The target is a BD-FAE-like domain-containing protein from Enterococcus, of which this sequence may be a single domain: MKILPITMEDTQNKLTVHAMGYVMDTIPEIDPNRRRPAIIICPGGGYHRLSPRESEPVAIQMLALGYQAFILQYSVDAESFYPKQLFQLAHLIRYVRQHAMEFTVDPEKIVVAGFSAVGHLT

The site centres on a helix bearing both hydrophobic and basic side chains, flanked by strands and loops. The binder is an antibody Fv, starting from: VH: QVQLVQSGAEVKKPGASVKVSCKASGYTSLYYAFEWVRQAPRQGLEWMGEIWFGLNVIRLNQKFKDRVTMTRDTSTSTVYMELSSLRSEDTAVYYCARENSENGGLYWGQGTLVTVSS VL: DIVMTQTPLSLSVTPGQPASISCRSSQSLLYSNGKNFLYWYLHKPGQPPQLLIYEASNAASGVPDRFSGSGSGTDFTLKISRVEAEDVGVYYCMQWTLSSLTFGGGTKVEIK

A model of the two together, with the target as the first chain:
């Protein structure tokens, strides 16, 4: 398992994307060609309720279900609002898809969940 | 695997508007963006903007932001680009494209020739 | 907007000889994770554009090893170690950042 910090900046729009990737390695003896679906976890119910550290157990649970997991880490200041969050999400989706080979992700199988949706998934 | 089919060629006068459609055949995920790119005669590729199909997030090249409107219809898997206040320099082939996640490239539509002449 | 400047505009190459194409961005494409959001495409007439290089230096799947990318930040290079007849077309650098997707002006590669 690898834990990978991800940062992307858009200085023109004053937009920064922070994320943390939780990526399982392949197990060649079981399935050397396995590519996992990806789940992007968006902290729900206002950004102030969950930190990246608080989201890690959710990411680990998603790994156990066979996903590669990515936690969108937004700024904790009040300037991280819709629609900025949607732009951050869009950029992370593109990043994960463009780097699917490195993450051993099936780029056709990317899903998004919020924290309220995470409770529904478990 | 995705095939993008665009609306047919159009001839317009200066000051008119044009709306180009792009229909994706086959299934397309809500988590894809569609790019609009044009190529004027003897020119390179110029990105006009993108629309995220499910998210409805729109990003425009600043050159076009006052003249371009992008919309989509999820029920028909179709995206639209409308360019207003047409000028002769808007004569170009207009392409839609969608990310090809298998190789990081783009699936391209066949292109739509828009000719602006008085 | 990020401006992508490509040189040369055209390149006429004897088969088997090397070619080099330069791309410069008006802003750094380097992210804090050490990755550059710069891509190289080949556009052949009658075909869709084909990805050659992603993240400045990584060859896409199925791309011959004669293609290599290098550079970081604002200055990037695509090299073809031995140009073959199938390599004819227009080469574009492209950036995919949070704000935009932008192409360079293109470099037409021809065989002498």
């Amino acid at each position: 398992m690898k834990i990978l910090p991800i940062t992307m900046e858009d200085t023109q729009n004053k937009l920064t994307v922070h994320a943390m990737g939780y990526v399982m390695d392949t197990i060649p003896e079981i399935d050397p060609n396995r590519r996992r679906p990806a789940i992007i976890i968006c902290p729900g119910g206002g950004y102030h309720r969950l930190s990246p550290r608080e989201s890690e157990p959710v990411a680990i649970q998603m790994l156990a279900l066979g996903y590669q997991a990515f936690i969108l880490q937004y700024s904790v200041d009040a300037e991280s609002f819709y629609p900025k969050q949607l732009f951050q999400l869009a950029h992370l989706i593109r990043y994960v898809r463009q780097h699917a080979m490195e993450f051993t992700v099936d780029p056709e199988k990317i899903v998004v969940a919020g924290f309220s949706a995470v409770g529904h998934l478990t | 695997q995705v095939q993008l089919v665009q609306s047919g060629a159009e001839v317009k006068k200066p000051g008119a508007s044009v709306k180009v459609s792009c229909k994706a055949s086959g299934y397309t995920s809500l988590y894809y963006a569609f790019e609009w790119v044009r190529q004027a005669p003897r020119q390179g590729l110029e990105w006009m903007g993108e629309i995220w199909f499910g998210l409805n997030v729109i990003r425009l090249n600043q050159k076009f932001k006052d003249r371009v409107t992008m919309t989509r219809d999820t029920s028909t898997s179709t995206v639209y680009m409308e360019l207003s206040s047409l000028r002769s320099e808007d004569t170009a082939v207009y392409y839609c494209a969608r990310e090809n996640s298998e190789n990081g490239g783009l699936y391209w539509g066949q292109g739509t020739l828009v000719t602006v002449s008085s | 907007d990020i401006v992508m400047t490509q040189t040369p505009l055209s390149l006429s190459v004897t088969p088997g000889q090397p070619a080099s194409i330069s791309c410069r961005s008006s802003q750094s494409l380097l992210y804090s994770n050490g990755k550059n959001f710069l891509y190289w495409y080949l556009h052949k007439p009658g075909q869709p554009p084909q990805l050659l290089i992603y993240e400045a230096s990584n060859a896409a799947s199925g791309v011959p090893d004669r293609f290599s990318g290098s550079g970081s930040g604002t200055d990037f290079t695509l090299k073809i170690s031995r140009v073959e007849a199938e390599d004819v077309g227009v080469y574009y650098c492209m950036q995919w950042t949070l704000s935009s997707l932008t192409f360079g002006g293109g470099t037409k590669v021809e065989i002498k």

All structures and binding effects here are predictions, and experiments might show otherwise. Numbering is sequential along each chain, and residues without a chain label belong to the target.

The first step pairs heavy-chain R59→W with light-chain L98→A. The arginine forms a salt bridge with D10 and rests on F87; the leucine contacts M8 and H91. Predicted affinity holds about level, and the parent sequence stays. Tryptophan meets N13 and F87 while alanine makes little contact, so gains and losses may cancel.

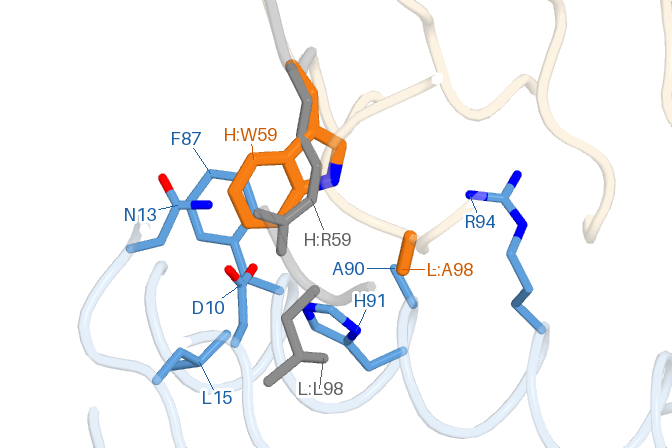
Heavy-chain R59→W and light-chain L98→A near D10, F87 and H91, with old side chains gray, new ones orange and target residues blue. The close-ups each come from a single predicted structure, whose polar contacts are dashed; the text goes by what most predictions agree on, which may be fewer bonds.

Light-chain S32→N and E55→L replace a serine that grazes T7 and a glutamate with no steady partner. Predicted binding hardly changes, and neither is kept. Asparagine only brushes Y95 and leucine finds no partner, suggesting peripheral positions.

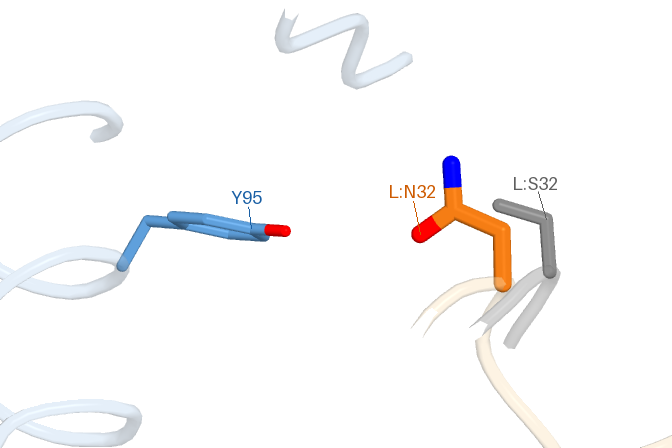
Light-chain S32→N beside Y95, with the old binder laid onto the new pose.

Heavy-chain A33→E and I58→Y alter residues lightly touching R94 and F87, respectively. The pair is predicted to impair binding. Glutamate forms salt bridges with R94 and R97, but heavy-chain W52 loses its packing against R94, which may cost more than the new bridges repay.

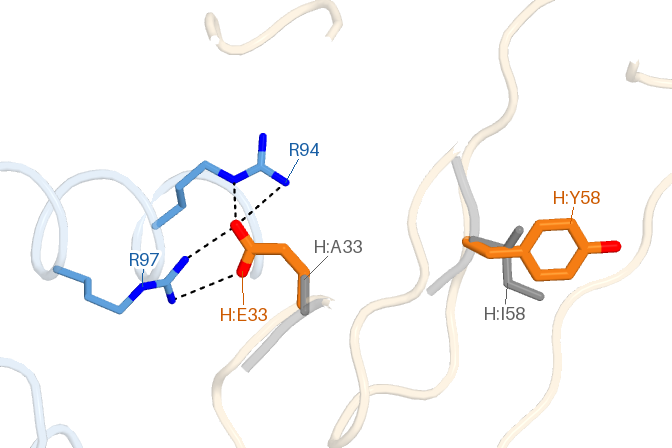
Heavy-chain A33→E and I58→Y, with R94 and R97.

Next come heavy-chain W52→Y, where tryptophan covers A90, I93 and R94, and light-chain Y31→D, where tyrosine contacts M8. Predicted affinity falls. The new tyrosine hydrogen-bonds to R94 and the A90 backbone but leaves I93, while aspartate bonds to H99. The smaller ring plausibly covers the helix less well.

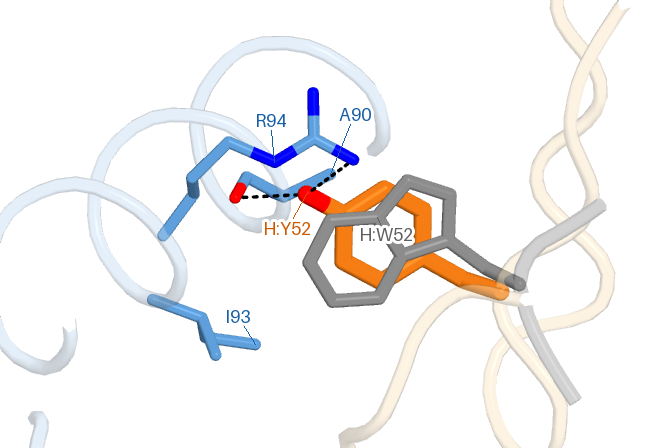
Heavy-chain W52→Y against A90, I93 and R94.

Heavy-chain Y32→K replaces a ring that lies against R97 and hydrogen-bonds to E108, while light-chain Y31→H changes the M8 contact. This step weakens predicted binding. Histidine meets H99, and lysine pairs with E108 but sits near the positive R97, where repulsion may offset that attraction.

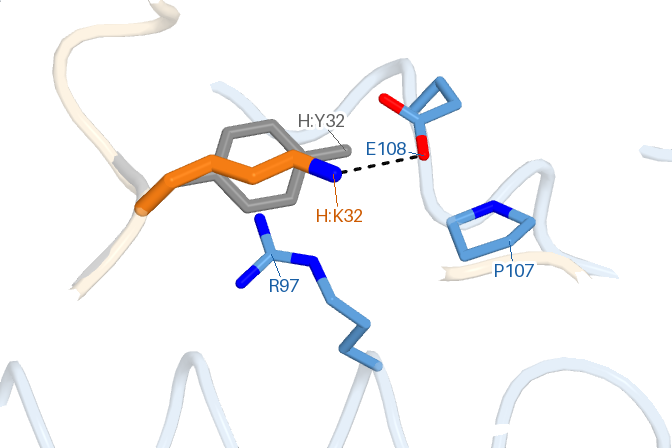
Heavy-chain Y32→K near R97, P107 and E108.

Heavy-chain E50→L changes a salt-bridge partner of R94, and light-chain Y39→K a residue skimming Q98. Predicted affinity is essentially unchanged, so the parent sequence stands. Neither new residue makes much contact. The bridge may be dispensable because heavy-chain E35 also pairs with R94.

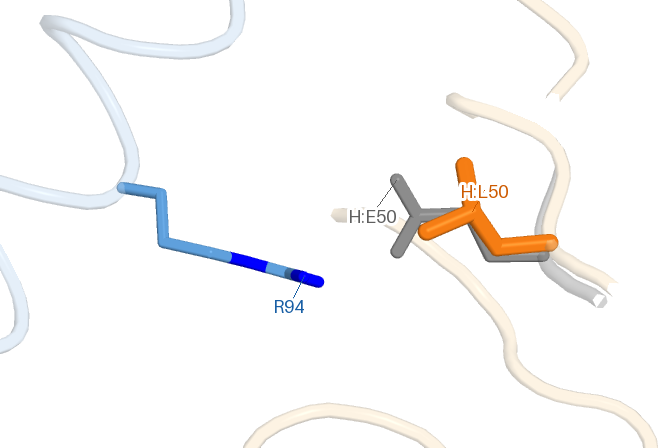
Heavy-chain E50→L beside R94.

In heavy-chain S101→D, the serine contacts R97 and P107 and hydrogen-bonds to E108; the accompanying light-chain N58→F alters a residue without steady contacts. The substitutions are predicted to impair binding. Aspartate gains a bridge to R97 but presses against the likewise negative E108, a likely penalty. Phenylalanine remains unengaged.

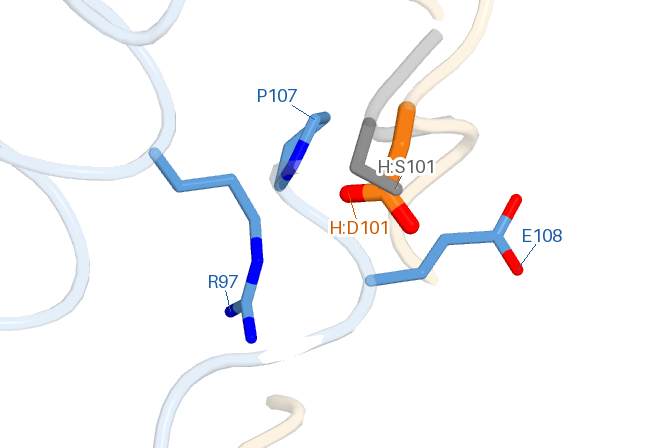
Heavy-chain S101→D among R97, P107 and E108.

Heavy-chain Y31→F trims a ring lying on I93, V111 and V112, and light-chain Y31→E replaces the ring on M8. With predicted binding about the same, neither is adopted. Glutamate merely grazes H99. Phenylalanine keeps I93, V112 and a backbone hydrogen bond to R97, suggesting that the hydroxyl adds little.

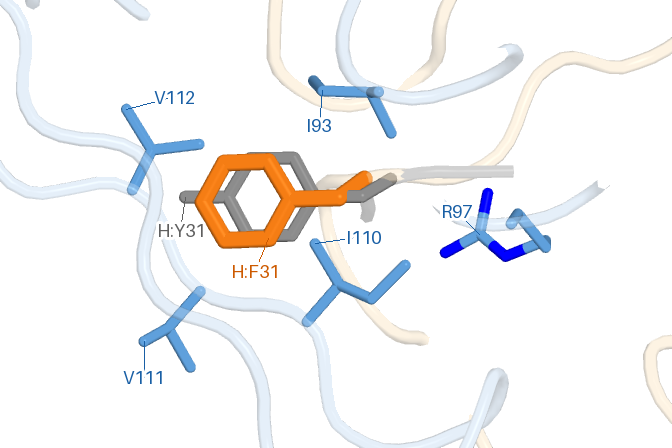
Heavy-chain Y31→F near I93, R97, V111 and V112.

Heavy-chain Y32→D, at the ring contacting R97 and E108, comes with light-chain S99→Y, at a serine hydrogen-bonded to Q12. Predicted affinity falls sharply. The complex cannot be placed reliably, so lost ring packing and crowding near Q12 are only possible explanations.

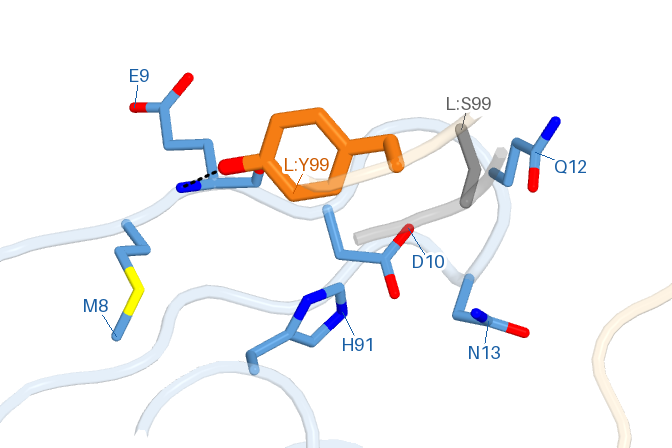
Light-chain S99→Y near D10, Q12 and N13.

Heavy-chain Y32→F and S101→A remove the hydroxyls from two residues that each touch R97 and hydrogen-bond to E108. Together they are predicted to improve binding, and both enter the parent sequence. Each keeps its packing and now also rests against E108, which gains a salt bridge to heavy-chain R98. Removing the hydroxyls may free E108 for this charged partner, although neither substitution can be credited alone.

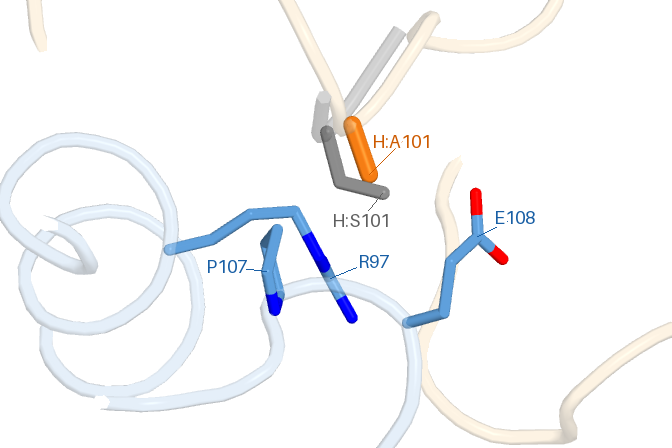
Heavy-chain S101→A beside R97, P107 and E108.

Heavy-chain E99→R reverses a charge paired with R97, while light-chain L98→F enlarges a residue now touching M8 and R94. A large drop in predicted affinity follows. No dependable pose emerges, though repulsion from R97 or excess bulk could be responsible.

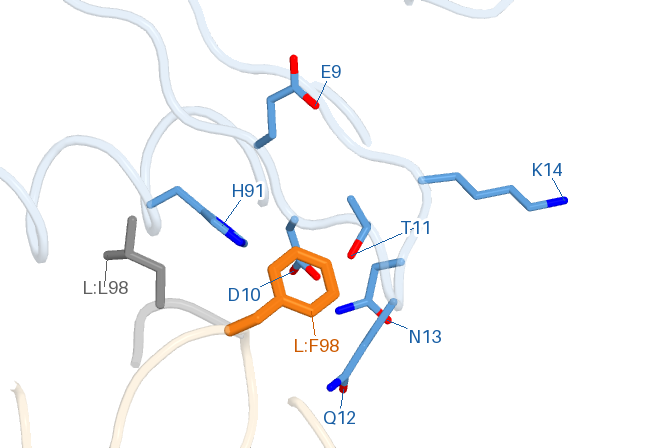
Light-chain L98→F near D10, Q12 and H91, with the variant laid onto the earlier design's pose.

Heavy-chain W52→R replaces the ring over A90, I93 and R94, and light-chain Q27→L a glutamine brushing Q12. The step is predicted to impair binding severely. Its geometry is uncertain, but a positive charge would plausibly suit this hydrophobic patch beside R94 poorly.

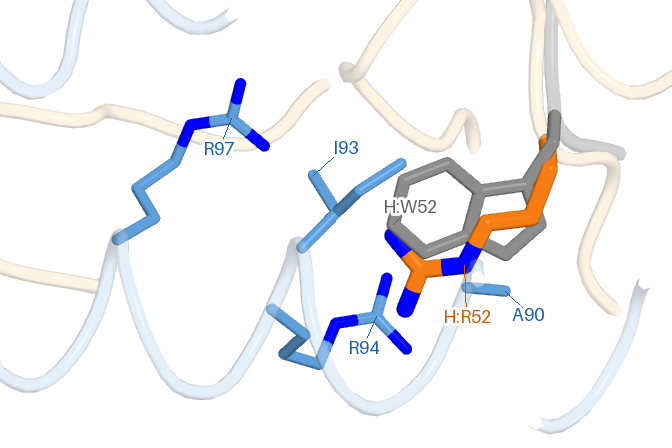
Heavy-chain W52→R near A90, I93 and R94, with the variant laid onto the earlier design's pose.

Heavy-chain G54→A, at a glycine just reaching L121, is combined with light-chain Y31→D, whose tyrosine now has no steady contact. Predicted affinity rises, and both are carried forward. Aspartate hydrogen-bonds to H99; alanine has no lasting partner, but heavy-chain S29 gains a bond to the I110 backbone. Either bond may help. The same aspartate accompanied heavy-chain W52→Y, which hints that losing tryptophan caused that earlier decline.

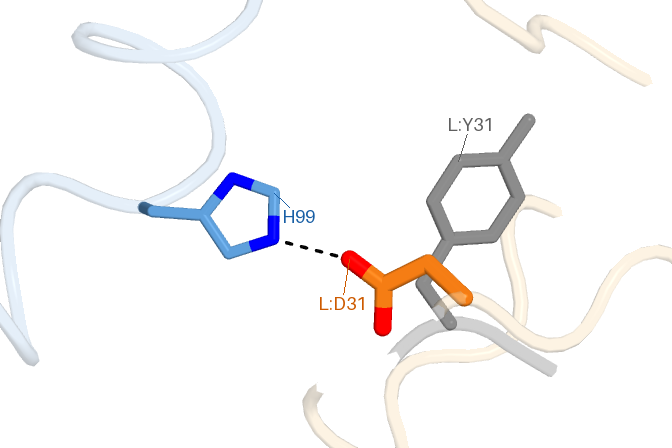
Light-chain Y31→D beside H99.

Heavy-chain F32→S and E99→W change the ring against R97 and E108 and the glutamate bridging to R97. The result is lower predicted affinity. Tryptophan lies against R97 and P107, but serine scarcely reaches R97 and heavy-chain A101 loses P107. The new ring apparently cannot make up for the contacts removed.

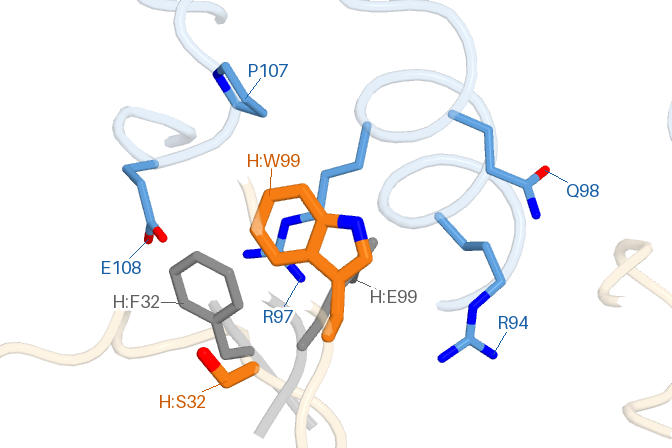
Heavy-chain E99→W and F32→S around R97, P107 and E108.

Heavy-chain F32→D replaces that same ring, while light-chain S99→K alters a serine now only skirting D10, Q12 and N13. Predicted binding is greatly impaired. Lysine finds no steady partner, and although aspartate bridges to R97, heavy-chain R98 loses E108 and heavy-chain S29 loses I110. A salt bridge seems a poor exchange for aromatic packing here.

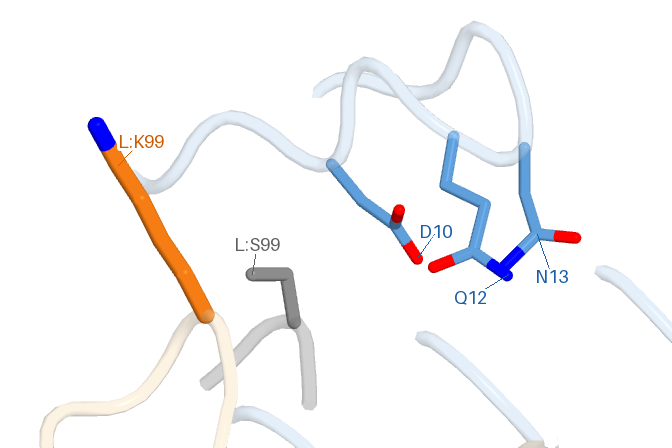
Light-chain S99→K near D10, Q12 and N13.

Heavy-chain Y31→K exchanges the ring on I93, V111 and V112, and light-chain S99→V the serine near Q12. Predicted affinity falls. Valine contacts D10, while lysine retains only the backbone bond to R97 and heavy-chain S29 loses its bond to I110. Uncovering the hydrophobic patch is the likely cost.

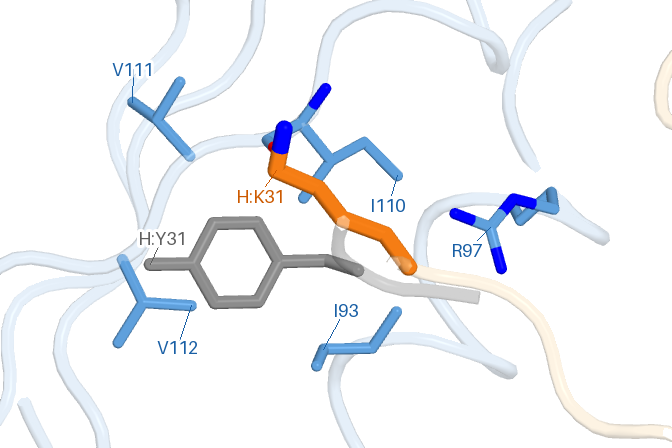
Heavy-chain Y31→K near I93, R97, V111 and V112.

Heavy-chain I58→A shortens a residue grazing F87, and light-chain W96→F shrinks a ring resting on R94. The pair is predicted to improve binding and is kept. Phenylalanine preserves the R94 contact and a backbone bond to Q98, while heavy-chain R59 leaves F87 and heavy-chain E99 loses its salt bridge to R97. These contacts do not explain the gain.

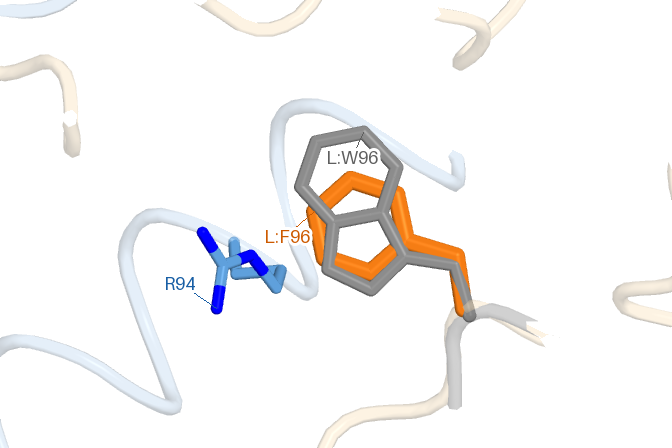
Light-chain W96→F beside R94.

The best design therefore carries heavy-chain Y32→F, G54→A, I58→A and S101→A with light-chain Y31→D and W96→F. It is predicted to bind far better than the starting design, and its sequence is: VH: QVQLVQSGAEVKKPGASVKVSCKASGYTSLYFAFEWVRQAPRQGLEWMGEIWFALNVARLNQKFKDRVTMTRDTSTSTVYMELSSLRSEDTAVYYCARENAENGGLYWGQGTLVTVSS VL: DIVMTQTPLSLSVTPGQPASISCRSSQSLLDSNGKNFLYWYLHKPGQPPQLLIYEASNAASGVPDRFSGSGSGTDFTLKISRVEAEDVGVYYCMQFTLSSLTFGGGTKVEIK

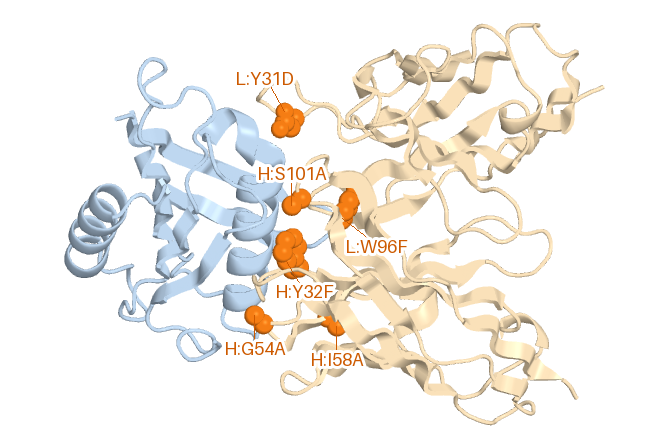
The whole final complex, with the target pale blue, the binder pale orange and side chains that differ from the start as orange spheres.

Against this target, the predictions favor an interface carried by three heavy-chain aromatics: tyrosine or phenylalanine at position 31 over I93 and V112, phenylalanine at 32 against R97 and E108, and tryptophan at 52 across A90, I93 and R94. Heavy-chain L55 and V57 extend the hydrophobic cover along the helix. The favored combination also has a small, neutral residue at heavy-chain 101, heavy-chain R98 paired with E108, an acidic partner for R94, light-chain D31 bonding to H99 and light-chain F96 against R94.

The predictions disfavor charged or smaller replacements for the three heavy-chain rings, apart from trimming a tyrosine hydroxyl. They also disfavor added acids at heavy-chain 33 or 101, and arginine or tryptophan at heavy-chain 99. Larger residues at light-chain 99 appear only in unfavorable pairs, and because every substitution has a companion, all these preferences remain inferences. Around R94, R97 and E108, where opposite charges sit close together, preserving packing is generally predicted to serve better than adding another charge.